Mutations in a minibinder designed against RsmD

The target was the 16S rRNA (guanine(966)-N(2))-methyltransferase RsmD from Dadabacteria bacterium.

Target sequence: MRILTGQSKGKKLKVPRGKSLRPTASRIKKSIFDILGPEVVGTRVLDLFSGSGNLGIEALSLGAAFCVFVEKNPGTAGIIAQNLRSLGYTERSRILNFDFRKALSMLSAENCGFDVVFVDPPYELYEKTEPDELARDIRSVVGEKGVMVIEHPSRNVINSEGLDVRTKKYGGTSVSFLRRLD

Starting binder sequence: MKKKLLKEIKKNIKLVKKMIKEAKKEYKKTGDKKFKKLAKDFEDLEDLMKEFYKYIKKDKDEGFFDLWEQILKDMVSFFKLLVKKFNKALKALQ

Structure prediction before any mutation:
């Protein structure tokens, strides 16, 4: 797994052993960041289901000011730390070793607002939770001009009142960009 | 530094256990489901801290001590948040 763009372009990321990091193709990651483009520069980023830190680290490489990584597994959190240290991003990062709901509760209580929120949960979560419901849970930590980037099964349709939704389909996987309406 | 961190984690586990007991006691006394939910939240935090302790104890890579301290600080901050919710629920009984 490699960083596609920015200051650390071409550098390789360590991944958790056992279950490979999701099959998110490099083309999907490339498409996400092509769409976000310069919006990432100077932003506060939340990577809510971090894994190896793939999306959040790409944002840092592209010029994000800060990234919070949420990962409930301590071993996987250690891999994120290894990647951040090897790339020189430790000072622009915070790792929360919690499940996402506890992390959201904590961040909301701190009045944290994020400009970009990556939401790429294991698809098992969508067996019990609709992407719309998940988006509502996350809104409390999204800044006024922030965007949620949600990876989800293509069969799920995201309709959230009060949000502008743009969806890109990649076969059975889709990515939806949710922004507040002006 | 590892031994000091492990001691600190154990200390916090004991504090969380006390709050589990207090939350369960209040639920039994009042029937108020807020205390049932708080007991569950404290139990989940205890489990998280125990898993963290186990991981740190097994880990041979000493280069990540700052990460471990930061992770513990955030767990303690969450504990304090839950205690605030517990105290607020007690006041609401008046």
């Amino acid at each position: 797994m490699r960083i596609l763009t920015g200051q650390s372009k071409g550098k390789k990321l360590k991944v958790p052993r056992g279950k490979s990091l999701r099959p998110t193709a490099s083309r999907i990651k490339k498409s996400i960041f092509d769409i976000l483009g310069p919006e990432v520069v100077g932003t506060r980023v939340l990577d809510l289901f971090s894994g190896s830190g793939n999306l959040g680290i790409e944002a840092l490489s592209l010029g994000a000011a800060f990234c919070v990584f949420v990962e409930k597994n301590p071993g996987t959190a250690g891999i994120i730390a290894q990647n951040l240290r090897s790339l020189g991003y430790t000072e622009r990062s915070r790792i929360l070793n919690f499940d996402f709901r506890k992390a959201l509760s904590m961040l909301s209580a701190e009045n944290c607002g994020f400009d970009v929120v990556f939401v790429d949960p294991p698809y098992e979560l969508y067996e019990k939770t609709e992407p719309d419901e998940l988006a509502r849970d996350i809104r409390s930590v999204v800044g006024e001009k922030g965007v949620m980037v949600i990876e989800h099964p293509s069969r799920n349709v995201i309709n959230s009142e009060g949000l502008d939704v743009r969806t890109k389909k990649y076969g059975g996987t889709s990515v939806s960009f949710l922004r507040r309406l002006d | 530094m590892k031994k000091k961190l492990l001691k600190e984690i154990k200390k916090n586990i004991k504090l969380v256990k006390k709050m589990i007991k207090e939350a369960k006691k209040e639920y039994k006394k009042t029937g108020d489901k807020k205390f049932k939910k708080l007991a569950k939240d404290f139990e989940d935090l205890e489990d998280l801290m125990k898993e963290f302790y186990k991981y740190i104890k097994k880990d041979k890579d000493e280069g990540f001590f700052d990460l471990w301290e930061q992770i513990l600080k955030d767990m303690v901050s969450f504990f304090k948040l839950l205690v605030k919710k517990f105290n607020k629920a007690l006041k609401a009984l008046q």

All structures and binding effects described here are computational predictions, and none is an experimental measurement.

Candidate 1. With F52Q, predicted binding improved greatly over the starting design. In the binder's second helix, F52 had only grazed the target's loop residue N97. Q52 hydrogen-bonded to N97 and rested against target P74, which binder L48 and W68 now also reached. An amide probably suited the polar N97 better than a ring that could offer it no conventional hydrogen bond. This candidate became the current lead.

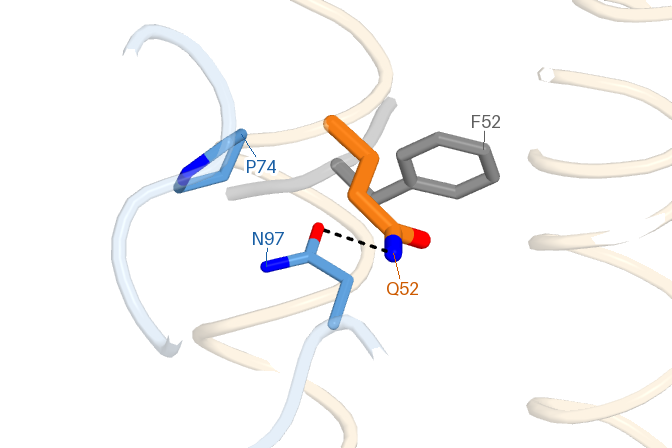
F52Q beside target P74 and N97, with the old side chain in gray, the new one in orange and target residues in blue. These views use one predicted model apiece and draw its polar contacts as dashes; the discussion ignores those that don't recur across predictions.

Candidate 2. Once D61N and D74S were introduced, the binder was predicted to bind far more loosely than the current lead. Binder loop residue D61 had lightly touched target Q82, while D74, in the third helix, had formed a salt bridge with target R94 and lain against L96 and M106. The variant could not be placed reliably. Losing that salt bridge was a plausible cause, although D74S was not tested alone. Neither mutation was kept.

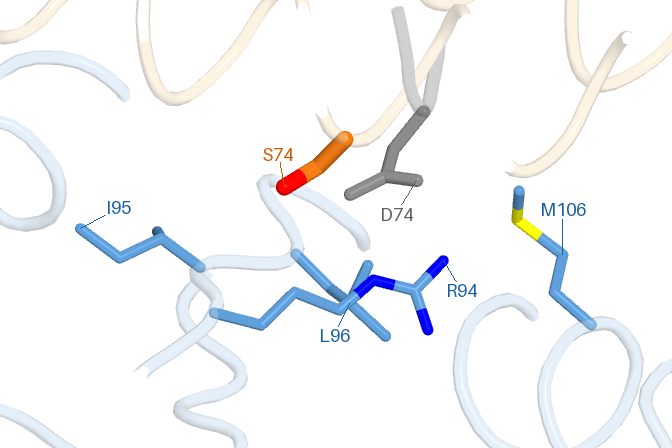
D74S with target R94, I95, L96 and M106.

Candidate 3. For predicted binding, the combination of Y55R, F64I and M75Q was essentially inconsequential. Binder R55 kept the tyrosine's contacts with target G75 and G78 and hydrogen-bonded to the G75 backbone, but gave up P74. I64 settled against target A81 and Q82, which F64 had only brushed, and Q75 met target F98 as the methionine had. Elsewhere, binder W68 lost target P74 and binder D74 lost target M106. Gains and losses may have cancelled, and the current lead was retained.

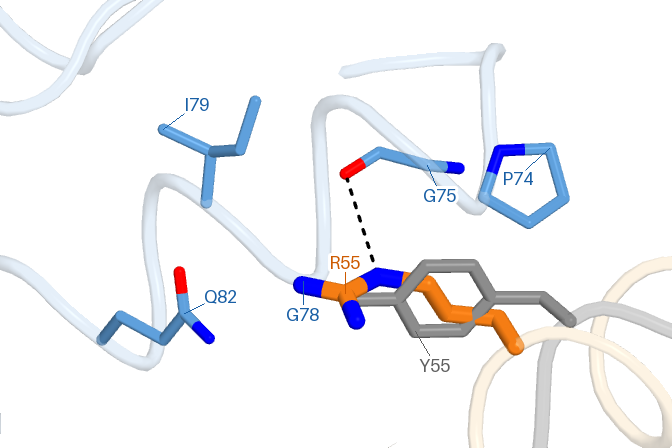
Y55R with target P74, G75, G78, I79 and Q82.

Candidate 4. The predicted interaction with the target suffered severely in the L48F, E51T and F64Y variant. In the binder's second helix, L48 had fitted against target P74, N97 and F98, and E51 against P74. Loop residue F64 had skimmed target A81, Q82 and R85. No dependable binding mode emerged, so crowding by the larger side chains at 48 or 64 remained a conjecture. All three mutations were discarded.

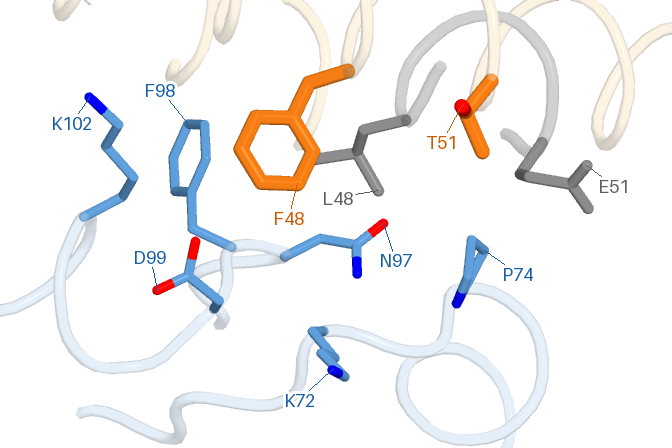
L48F and E51T with target K72, P74, N97, F98, D99 and K102.

Candidate 5. With F64I and K85W, predicted binding improved. The binder's I64 lay against G78, A81 and Q82 on a target helix, replacing the phenylalanine's glancing contacts. In the third binder helix, W85 gave up the lysine's hydrogen bond to target S105 and scarcely reached that residue. The contacts pointed to a better fit of isoleucine over the small glycine and alanine, but F64I had also appeared in the neutral candidate 3, and neither mutation was isolated. Both entered the current lead.

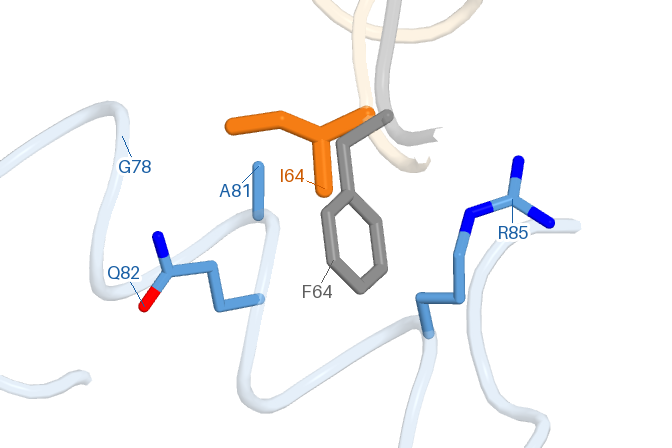
F64I with target G78, A81, Q82 and R85.

Candidate 6. Once I64Y and W68F were made, the binder was expected to hold the target much more loosely. Binder Y64 hydrogen-bonded to target Q82 and leaned on Q82 and R85, but left G78 and A81. In the third helix, F68 kept only target G78 of the tryptophan's P74 and G78 contacts. Binder L48 and Q52 also lost P74, and L48 lost target N97, although binder M75 gained it. The new hydrogen bond apparently could not offset the poorer coverage of the target helix, and the pair was rejected.

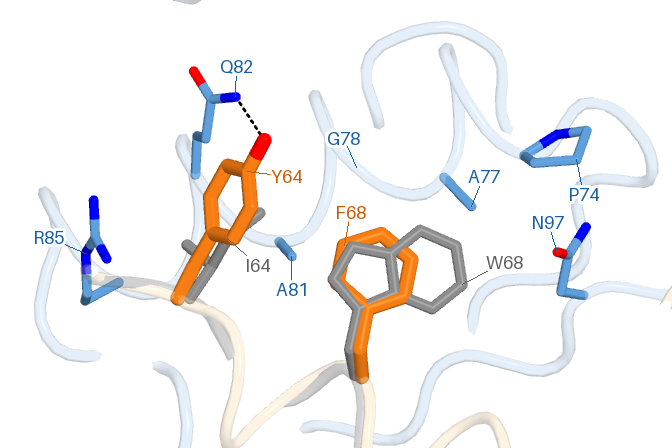
I64Y and W68F with target P74, A77, G78, A81, Q82, R85 and N97.

Candidate 7. For predicted binding, L45A, L48P and E51R together were very harmful. Binder A45 lost the leucine's faint contact with target F98. P48 only brushed target N97, where L48 had covered P74, N97 and F98, while R51 still met P74. Binder M75 gained N97, but Q52 lost both its hydrogen bond to N97 and its contact with P74. Proline lacks a backbone NH and may have distorted the second helix, though its effect was not isolated. The current lead was unchanged.

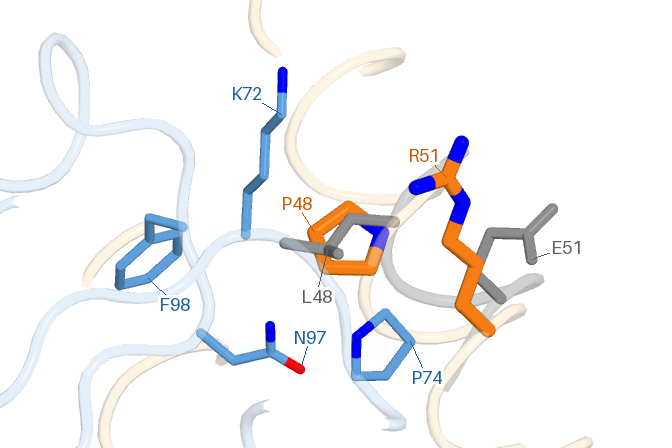
L48P and E51R with target K72, P74, N97 and F98.

Candidate 8. The modelled interaction between the target and the G63Q, W68S and D74Y variant suffered badly. The binder's G63 backbone had hydrogen-bonded to target R85, W68 had covered target P74 and G78, and D74 had paired with target R94. The variant's position on the target was uncertain. Restricting a flexible loop, removing a large ring and losing a charge could each have contributed. None of the mutations was carried forward.

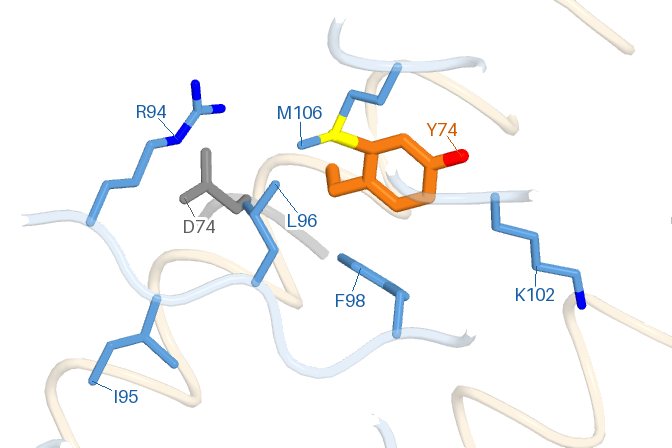
D74Y with target R94, I95, L96, F98, K102 and M106.

Candidate 9. With E51A, L67D and I71M, predicted binding improved. Binder A51 still touched target P74. In the third helix, D67 kept the leucine's contact with target A81, gave up T90 and formed a salt bridge with R85, while M71 extended the isoleucine's contact with target I95 to N97. Binder D41 gained a salt bridge with target K102, and M75 reached N97. Binder L48 lost P74 and N97, and Q52 lost P74. Better charge pairing and methionine's flexible reach probably outweighed these losses, though no single mutation could be credited. All three joined the current lead.

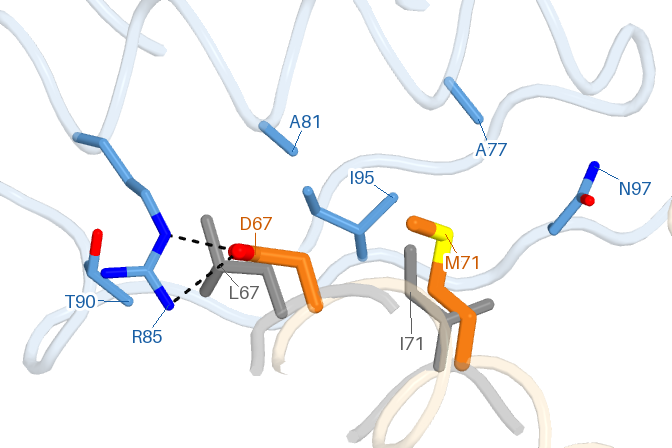
L67D and I71M with target A77, A81, R85, T90, I95 and N97.

Candidate 10. Once I20V, D74E and L82F were added, the computed binding was far looser. Binder position 20, in the first helix, made no lasting target contact with either side chain. E74 kept the salt bridge to target R94 and the contact with L96 but lost M106, and F82 newly reached target K102. Binder G63 regained its backbone hydrogen bond to target R85, but binder D41, M71 and L81 lost close contact with target K102, N97 and A109, respectively. The larger side chains may have unsettled the third helix. The set was dropped.

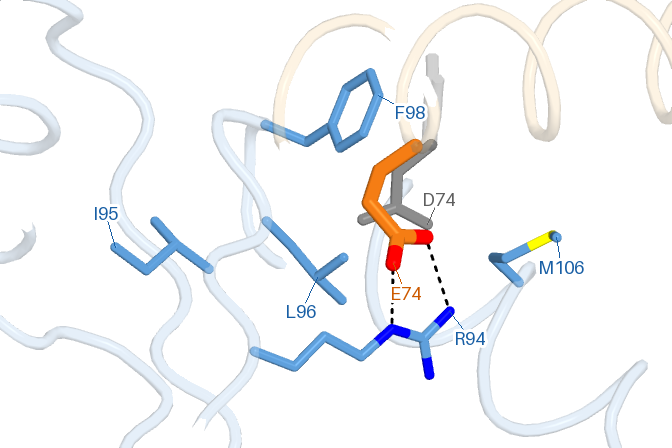
D74E with target R94, I95, L96, F98 and M106.

Candidate 11. For predicted binding, Q52F, M71F and M75F were strongly detrimental as a group. Binder Q52 had hydrogen-bonded to target N97, with M71 against target I95 and N97 and M75 against N97 and F98. No reliable complex was obtained. The first mutation reversed the favorable change of candidate 1, and rigid rings may also have fitted around N97 less well than flexible methionines. The current lead stood.

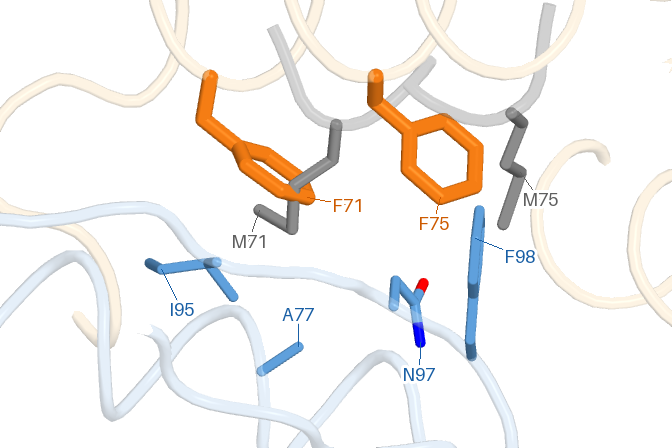
M71F and M75F laid onto the earlier design's pose, with target A77, I95, N97 and F98.

Candidate 12. The predicted interaction between the target and the L48Y variant suffered greatly. Binder L48 had rested on target F98, and the tyrosine variant had no trustworthy placement. As the only mutation, L48Y accounted for the loss, which suggested that the site had little room for a larger, more polar ring. Leucine was retained.

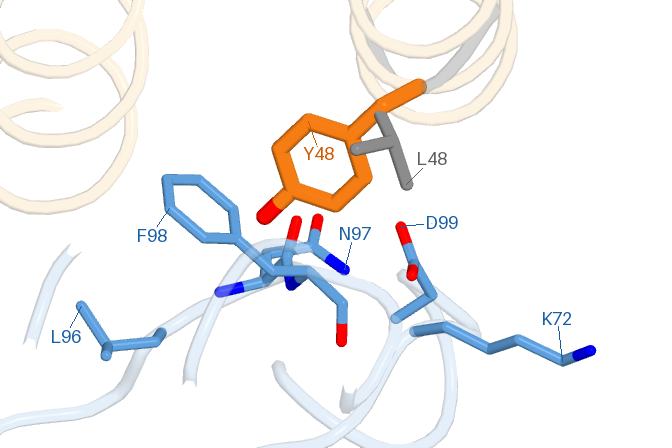
L48Y laid onto the earlier design's pose, with target K72, L96, N97, F98 and D99.

Candidate 13. With L48V and E62K, predicted binding fell sharply. Binder V48 lost target F98 and only grazed N97. In the binder loop, E62 had lain against target Q82 and hydrogen-bonded to it, whereas K62 hardly touched it. The binder shifted on the target, and its M71 lost N97. Valine was probably too short to reach F98, but the charge reversal at 62 could also have been responsible. Neither mutation was kept.

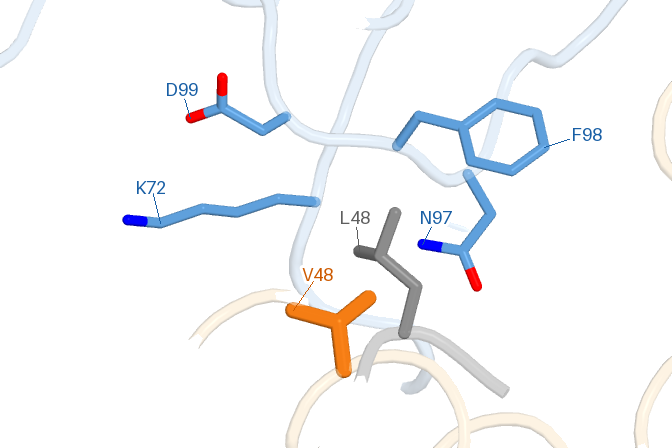
L48V with target K72, N97, F98 and D99.

Candidate 14. Once D74E and L82F were introduced without I20V, the binder was again predicted to bind far more loosely. Binder D74 had contacted target R94, L96 and M106, while L82 had made no stable contact. The variant could not be positioned with confidence, so no new contacts explained the result. I20V was thus unnecessary for the loss seen in candidate 10, but the other two mutations remained unseparated, and both were rejected.

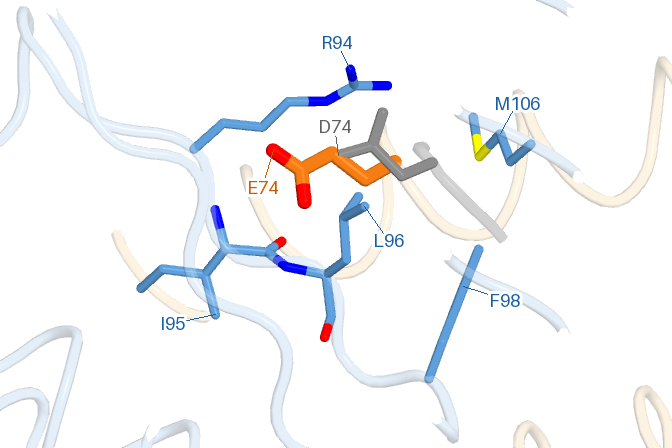
D74E laid onto the earlier design's pose, with target R94, I95, L96, F98 and M106.

Candidate 15. For predicted binding, D44L was harmful. In the binder's second helix, L44 still lay against target K102 but could not form the aspartate's salt bridge. A new contact between binder D74 and target F98 did not compensate. The lysine appeared to favor an opposite charge over nonpolar contact alone, and D44 was retained.

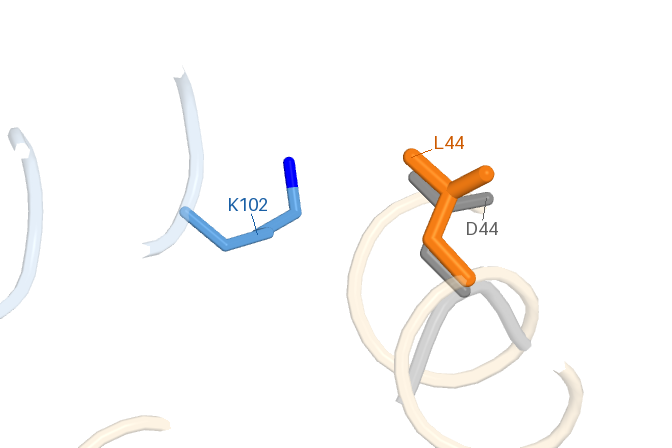
D44L with target K102.

The best design overall was candidate 9, which carried E51A, F52Q, F64I, L67D, I71M and K85W. It was predicted to bind far better than the starting design, and its interface was modelled with confidence.

Final binder sequence: MKKKLLKEIKKNIKLVKKMIKEAKKEYKKTGDKKFKKLAKDFEDLEDLMKAQYKYIKKDKDEGIFDDWEQMLKDMVSFFKLLVKWFNKALKALQ

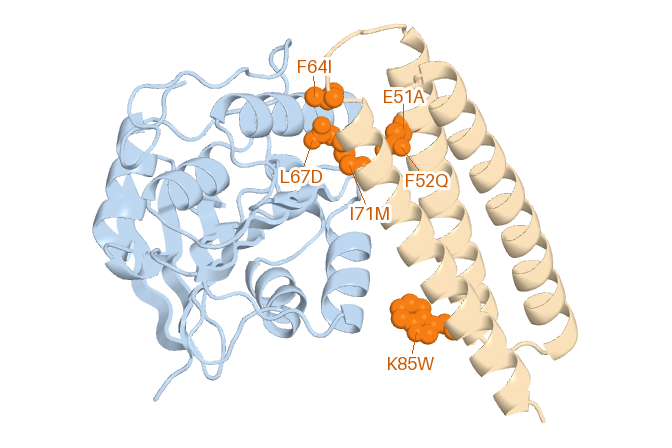
The final complex, with the target in pale blue, the binder in pale orange and side chains that differ from the start as orange spheres.

Overall, the predictions favored a nonpolar core around target F98, with a polar partner for N97. Glutamine at binder position 52 supplied that partner and gave the only gain attributable to a single mutation. Binder L48, M75 and F78 covered F98, M71 lay on target I95 and N97, and L81 met target A109. On the target helix running from P74 to R85, the favored arrangement placed binder A51, Y55 and W68 over P74, I64 over G78 and A81, and E62 within hydrogen-bonding reach of Q82.

The predictions also favored acidic side chains opposite the target's basic residues: binder D41 and D44 for K102, D67 for R85, and D74 for R94. Of these, only D44 was tested alone.

The clearest changes to avoid were phenylalanine at binder position 52, tyrosine at 48 and leucine at 44. Every candidate that replaced L48, W68 or D74, or put tyrosine at 64, was predicted to bind far worse, although nearly all carried other mutations too. On this surface, a new hydrogen bond or a larger side chain was not enough for a predicted gain when the existing close fit was lost.